A nanobody against bacterial ribosomal protein bS20

The starting design was a 112-residue nanobody that lay across the helices of bS20, a protein of the bacterial small ribosomal subunit. All structures and outcomes here were computed, not measured, and real binding may differ.

Target sequence: MANTKQAKKRVRQAEKHRQHNASMRSMLRTYIKKVAAAITTGDQQVALSALREATPVIDSMVNKKIIHRNKAARHKSRLTAHIKKMGEQSSAAASK

Starting nanobody: EVQLVESGGGLVQAGGSLRLSCVASGIISRFVFIAWYRQPPGNERDWVATIAGSVAVYADSVKGRFTVSRDNAKNTLYLQMNSLEPEDTATYYCWDDDNDIWGQGTLVTVSS

Here is the predicted structure of the unmutated complex.
Amino acid sequence: MANTKQAKKRVRQAEKHRQHNASMRSMLRTYIKKVAAAITTGDQQVALSALREATPVIDSMVNKKIIHRNKAARHKSRLTAHIKKMGEQSSAAASK
Amino acid sequence: EVQLVESGGGLVQAGGSLRLSCVASGIISRFVFIAWYRQPPGNERDWVATIAGSVAVYADSVKGRFTVSRDNAKNTLYLQMNSLEPEDTATYYCWDDDNDIWGQGTLVTVSS
């Protein structure tokens, strides 16, 4: 094959997709860290707000096939359960 | 229909700063992934930064120098460029990732 235009186009397209996917994964990590940081403040409403902001981003990553839906569901479930426990722990502390 | 229009480009000396704007016509969710790309003369478009919600991520070549922000009330994305270098010379585009819509571009020229 003497003409390599298609091969050069594929290399540039693959590199563009790699950079785009790397930016999306970095975005996901940043949103997960924001929710985790909000949980460590001990303020349930701050943590709920952070999760509400992260949720549509995580869902978009599944739609873009950046992460598997099972992984996304596990992230959301774990964060939700942790935030729910914050409310139960706060209530219990107040009653003591 | 969503359209994106970049502005704020111009000629600036090395070490200088410039702020670009990207205005969206139409309704865009604040969680839409919008990116800045740049195309140096005679080269392909390179990724610069992406924002979704209140979070932005940057290419290594611009980290610490460029900042993306969004004003949802004005449907406007900003790119603050500091410590500009001649290699930052390019046409800068904003891109709506979800709809695959590009703006027309704004030229930034950094002279030494």

Numbering runs sequentially along each chain, with no antibody scheme. From CDR1, Phe33 sat among target Met24, Met27, Val57, Ser60, Met61 and Lys64. CDR2 covered the target from Ser23 to Lys34 and reached its Glu53, while Asp97 and Asp98 of CDR3 formed salt bridges with target Lys64. Framework residues Glu44 and Trp47 met target Arg12 and Ser23, respectively.

Taken on its own, changing binder valine 57 to aspartate, in CDR2, appeared to favor predicted binding. The valine had touched target Ser23 and Met27, and the aspartate kept only Ser23. Elsewhere, binder Tyr37 gained a hydrogen bond to target His17, and binder Thr50 settled against target His20 and Met27 as binder Ala52 left that methionine. The benefit may have come from this resettling more than from the carboxylate itself. This mutant became the best design so far.

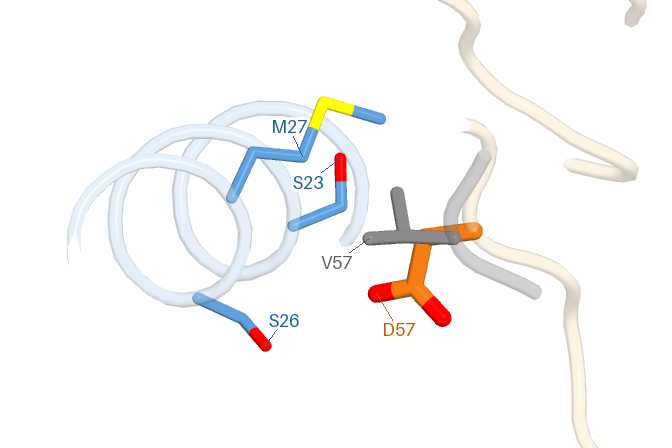
Binder valine 57 (gray) to aspartate (orange), with target Ser23, Ser26 and Met27 in blue. Dashes in these pictures mark polar contacts in a single prediction; a bond that most other predictions lack is treated as absent in the text.

Next came binder tryptophan 95 to threonine, in CDR3, which greatly diminished predicted binding. The indole had rested against target His17 and His20, and without it the nanobody could not be placed reliably. Threonine is probably too small to span those rings. Tryptophan stayed.

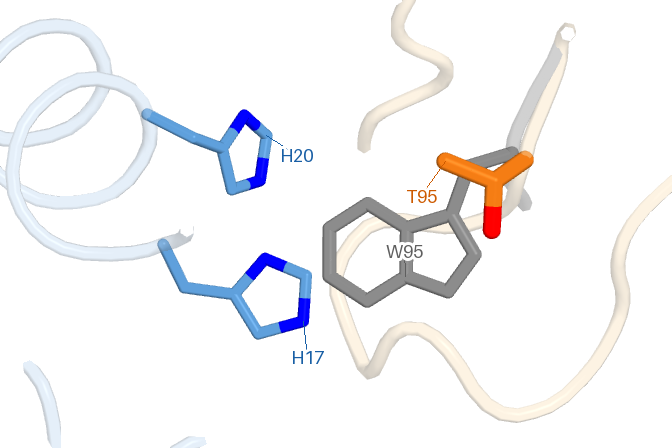
Binder tryptophan 95 to threonine, overlaid on the earlier pose, with target His17 and His20.

Relative to the best design so far, changing alanine 56 to isoleucine in CDR2 was predicted to weaken binding. Either side chain only grazed target Met27. Hydrogen bonds appeared from binder Tyr37 to the target Lys16 backbone and from binder Asp57 to target Ser23, so the contacts did not explain the loss. Alanine was kept.

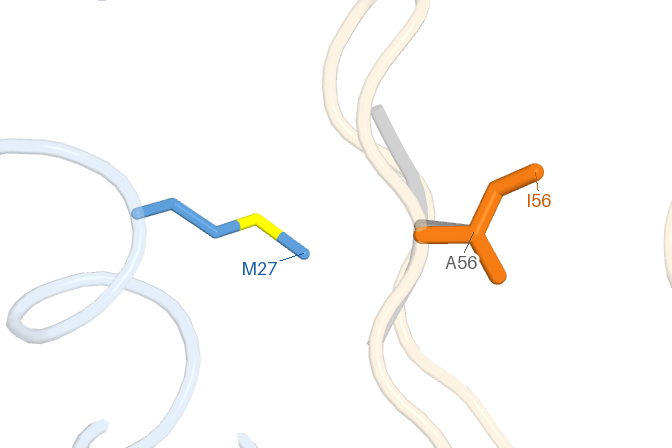
Binder alanine 56 to isoleucine, beside target Met27.

A mutant combining phenylalanine 33 to asparagine and alanine 35 to serine in CDR1 with aspartate 98 to asparagine in CDR3 performed far worse in the prediction. No dependable complex emerged. Binder Phe33 had filled the largely hydrophobic patch around target Met24, Val57 and Met61, binder Asp98 had bonded to target Ser60 and Lys64, and binder Ala35 had just brushed target His20. Losing the ring or the charge could have been costly, but the changes could not be separated, and all were dropped.

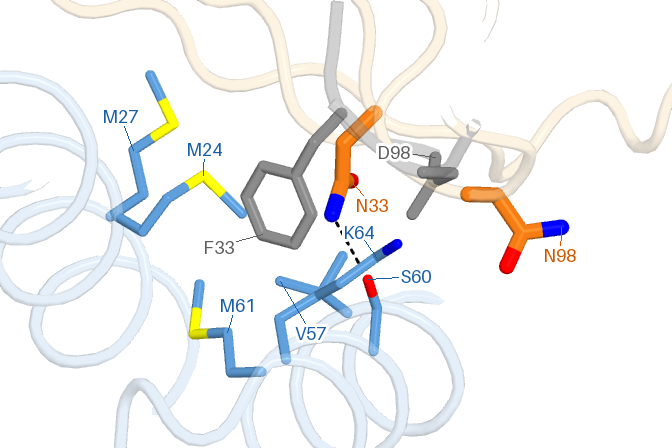
Binder phenylalanine 33 and aspartate 98, each to asparagine, with target Met24, Val57, Ser60, Met61 and Lys64.

With threonine 50 to valine in CDR2, modelled engagement faded sharply. The threonine had hydrogen-bonded to target His20 and Ser23 while leaning on His20 and Met27. Valine has nearly the same shape but no hydroxyl, so the lack of a clear binding mode suggested that those bonds mattered. Threonine remained.

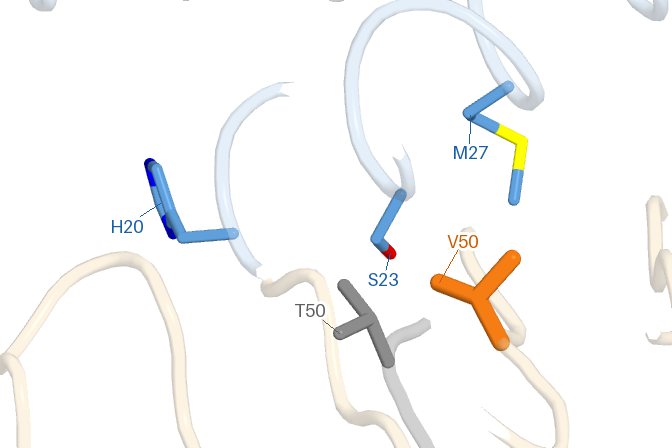
Binder threonine 50 to valine, with target His20, Ser23 and Met27.

Per the model, binding moved steeply downward after valine 55 to tryptophan in CDR2. Valine had nestled among target Met27, Thr30 and Tyr31, where an indole may simply be too bulky. The mutant's position on the target was uncertain, and it was set aside.

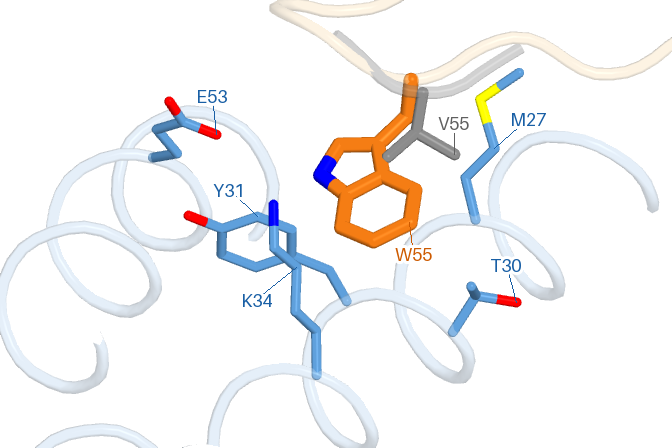
Binder valine 55 to tryptophan, with target Met27, Thr30, Tyr31 and Lys34.

By itself, alanine 35 to leucine in CDR1 appeared to disfavor predicted binding strongly. The alanine had scarcely reached target His20, but a light contact need not mean spare room. Leucine perhaps crowded that histidine or neighboring binder side chains, though there was no trustworthy structure to check. Alanine stayed.

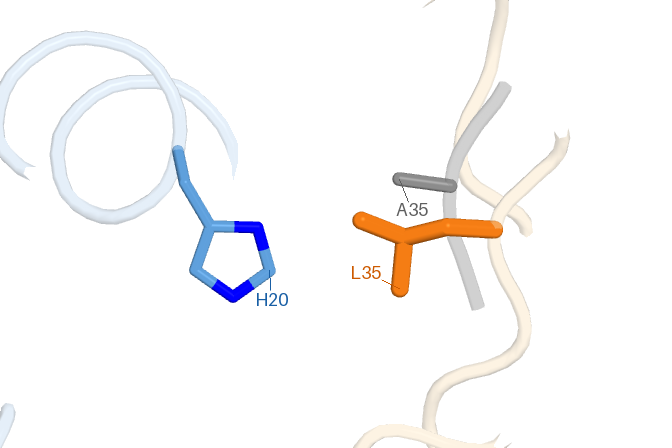
Binder alanine 35 to leucine, beside target His20.

The next mutant took tryptophan 95 to aspartate in CDR3, and expected binding was much diminished. As with threonine, no convincing arrangement was found. Both results pointed to a need for a broad ring against target His17 and His20, and tryptophan was retained.

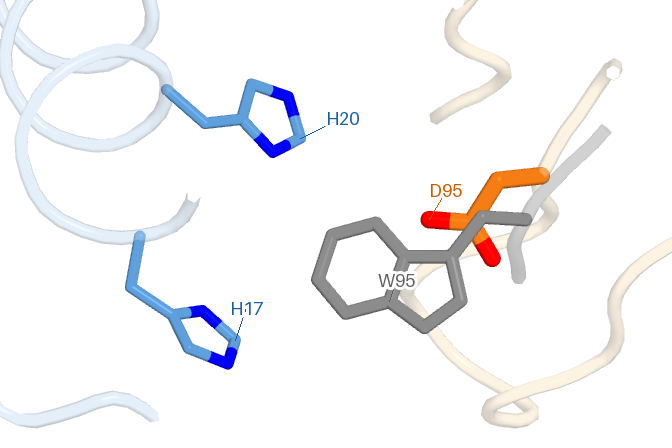
Binder tryptophan 95 to aspartate, with target His17 and His20.

Compared with the best design so far, arginine 30 to leucine in CDR1, with serine 54 to methionine and aspartate 57 to tyrosine in CDR2, was predicted to bind far worse. Binder Arg30 had touched target Pro56, binder Ser54 had hydrogen-bonded to target Tyr31, Lys34 and Glu53, and binder Asp57 had sat against target Ser23. Lost bonds or added bulk might explain why the mutant could not be docked with confidence, but no single change could be blamed. None was kept.

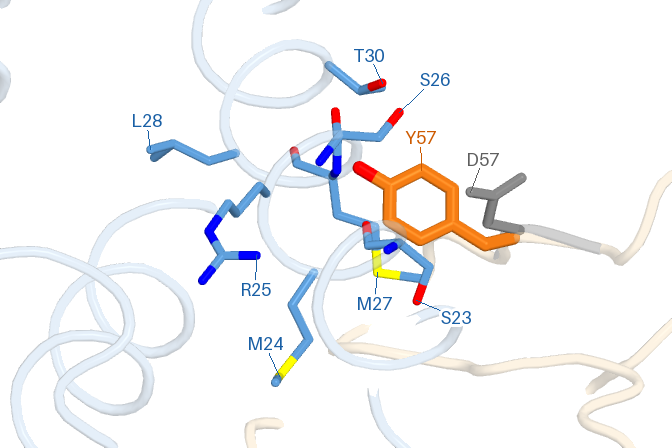
Binder aspartate 57 to tyrosine, overlaid on the earlier pose, with target Ser23, Ser26, Met27 and Thr30.

The aspartate 97 to glutamate mutant, in CDR3, performed far worse in the model than the best design so far. The aspartate had hydrogen-bonded to target His20 and lain against both His20 and Lys64. Glutamate preserved the charge yet left the complex ill defined, suggesting that reach mattered here. Aspartate remained.

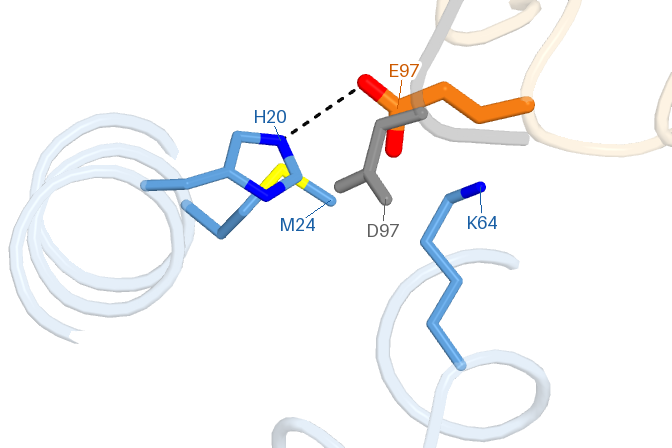
Binder aspartate 97 to glutamate, with target His20, Met24 and Lys64.

With binder phenylalanine 33 to methionine, alanine 56 to leucine and aspartate 98 to tryptophan, one in each CDR, predicted engagement fell away badly. The mutant had no reliable placement and was discarded. It lacked both the ring beside target Met24 and Met61 and a carboxylate paired with target Lys64. Either loss was a plausible cause, as was the larger residue at binder position 56.

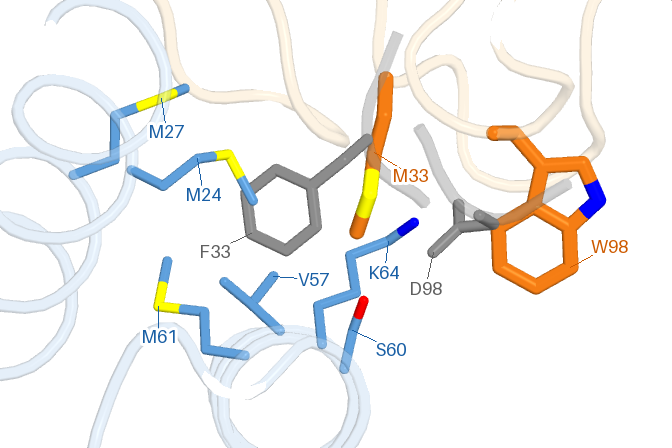
Binder phenylalanine 33 to methionine and aspartate 98 to tryptophan, with target Met24, Ser60, Met61 and Lys64.

After alanine 56 to phenylalanine in CDR2, computed binding moved downward. The ring only skimmed target Met27, as alanine had. Binder Asp57 gained a hydrogen bond to target Ser23, but a backbone hydrogen bond between binder Ser54 and target Glu53 disappeared. As with isoleucine, the extra bulk seemed to buy no useful packing, and alanine stayed.

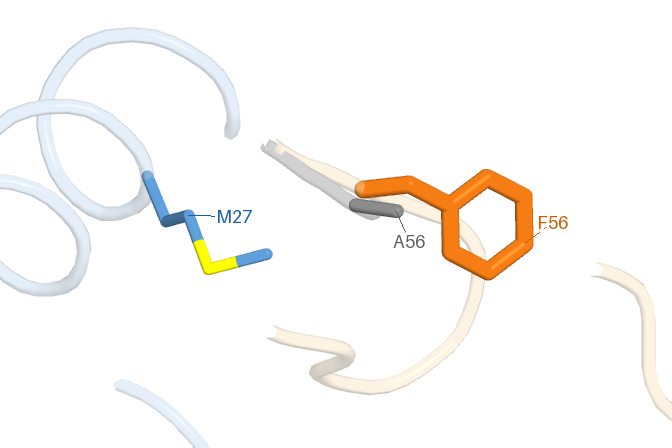
Binder alanine 56 to phenylalanine, beside target Met27.

Taken together, glycine 53 to arginine, valine 55 to methionine and aspartate 57 back to valine, all in CDR2, appeared to favor predicted binding. Where glycine had made little contact, arginine lay along target Glu53, Pro56 and Val57 and formed a salt bridge with the glutamate. Methionine kept target Met27, Thr30 and Tyr31, reached Lys34 and added a backbone hydrogen bond with Tyr31. Binder Val57 and Ala52 regained target Met27. These gains presumably outweighed the hydrogen bonds that binder Ser54 lost to target Lys34 and Glu53, although no one change could be credited. This mutant became the best design so far.

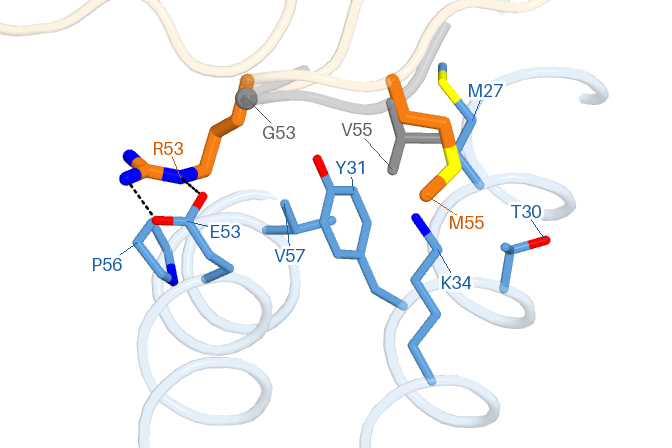
Binder valine 55 to methionine and glycine 53 to arginine, with target Met27, Tyr31, Lys34, Glu53 and Pro56.

Arginine 30 to asparagine in CDR1 was examined next, and predicted binding was essentially unaffected. Neither side chain held a lasting contact with the target in this design, which probably explained the indifference. Arginine was kept.

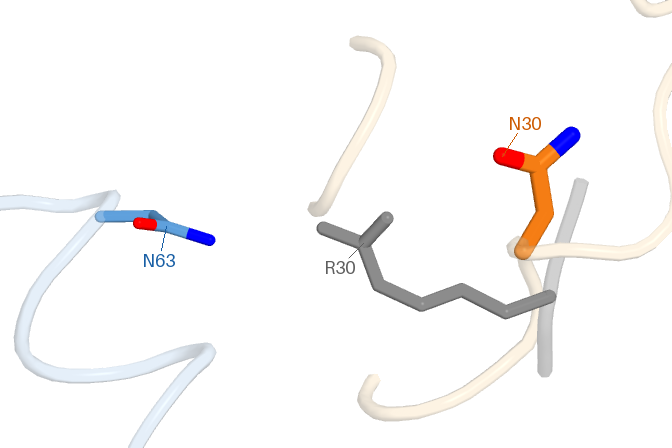
Binder arginine 30 to asparagine, with target Asn63.

Relative to the best design so far, methionine 55 to isoleucine in CDR2 was expected to bind worse. Isoleucine still met target Met27, Thr30 and Tyr31, but lost Lys34 and the backbone hydrogen bond with Tyr31. The branched side chain apparently lacked the reach of methionine, which stayed.

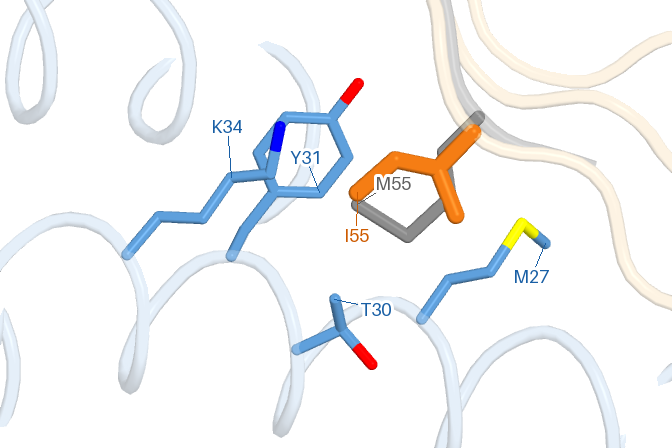
Binder methionine 55 to isoleucine, with target Met27, Thr30, Tyr31 and Lys34.

The valine 32 to leucine mutant, in CDR1, performed far worse in the prediction. Valine had fitted against target Pro56, Val57 and Ser60, whereas leucine merely brushed Pro56 and Ser60. Binder Phe33 also lost target Val57, binder Arg53 its packing against target Glu53, and binder Ser54 its backbone hydrogen bond with target Tyr31. The longer side chain may have nudged both loops out of place, and it was not kept.

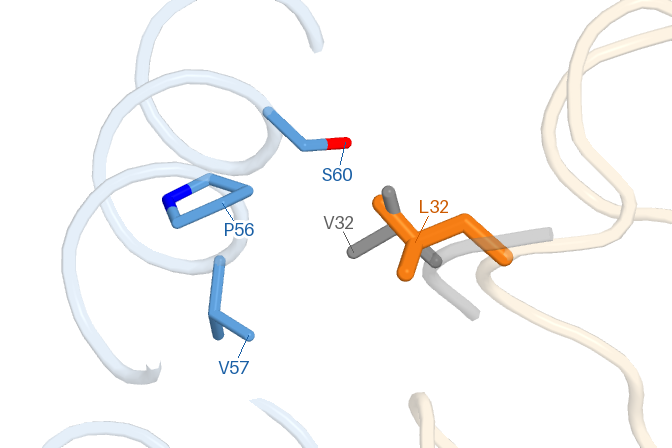
Binder valine 32 to leucine, with target Pro56, Val57 and Ser60.

With methionine 55 to glutamine in CDR2, modelled engagement faded. Glutamine held target Met27 and Tyr31 but gave up Thr30, Lys34 and the backbone hydrogen bond. Since it is about as long as methionine, the site seemed to favor nonpolar character as well as reach. Methionine remained.

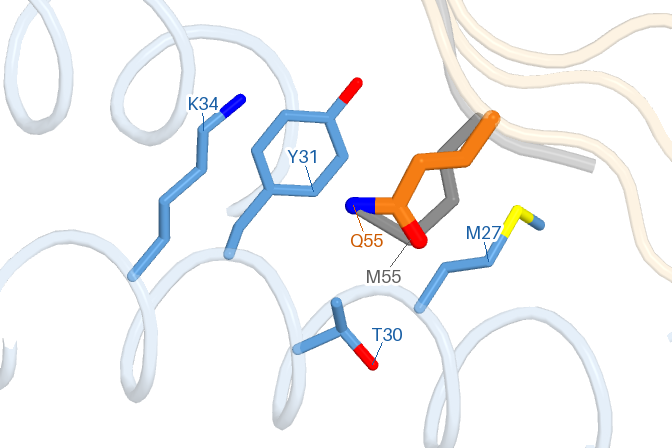
Binder methionine 55 to glutamine, with target Met27, Thr30, Tyr31 and Lys34.

The best design overall differed from the start only by glycine 53 to arginine and valine 55 to methionine, since position 57 had returned to valine. It was predicted to bind far better than the starting nanobody, with moderate confidence in the modelled interface.

Final nanobody: EVQLVESGGGLVQAGGSLRLSCVASGIISRFVFIAWYRQPPGNERDWVATIARSMAVYADSVKGRFTVSRDNAKNTLYLQMNSLEPEDTATYYCWDDDNDIWGQGTLVTVSS

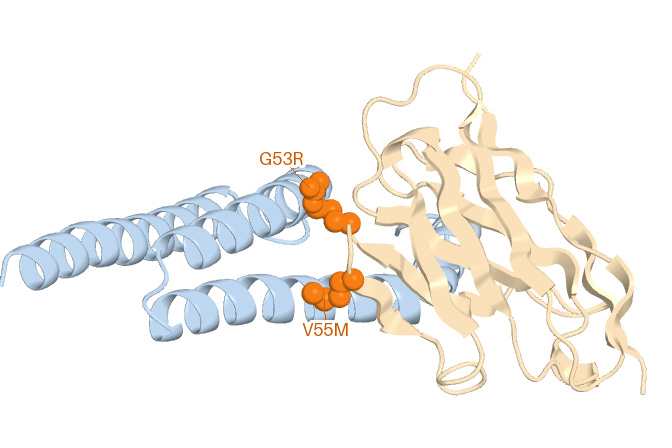
The whole final complex, with the target pale blue, the binder pale orange and the side chains that differ from the start as orange spheres.

Against this target, the predictions favored a binder with a compact valine at 32 and a phenylalanine at 33 over the patch around target Val57, and a tryptophan at 95 against target His17 and His20. They favored closely fitted polar groups too: the binder's Thr50 hydroxyl for target His20 and Ser23, and its Asp97 and Asp98 near target Lys64. In CDR2 they preferred a long, flexible, nonpolar methionine at 55, together with an arginine at 53 facing target Glu53, while 57 could be valine or aspartate. The case for binder Phe33, Arg53 and Asp98 rested only on contacts and combined changes. The things to avoid in the binder were extra bulk at 32, 35 and 56, tryptophan, isoleucine or glutamine at 55, loss of the hydroxyl at 50, a small residue at 95 and a longer acid at 97.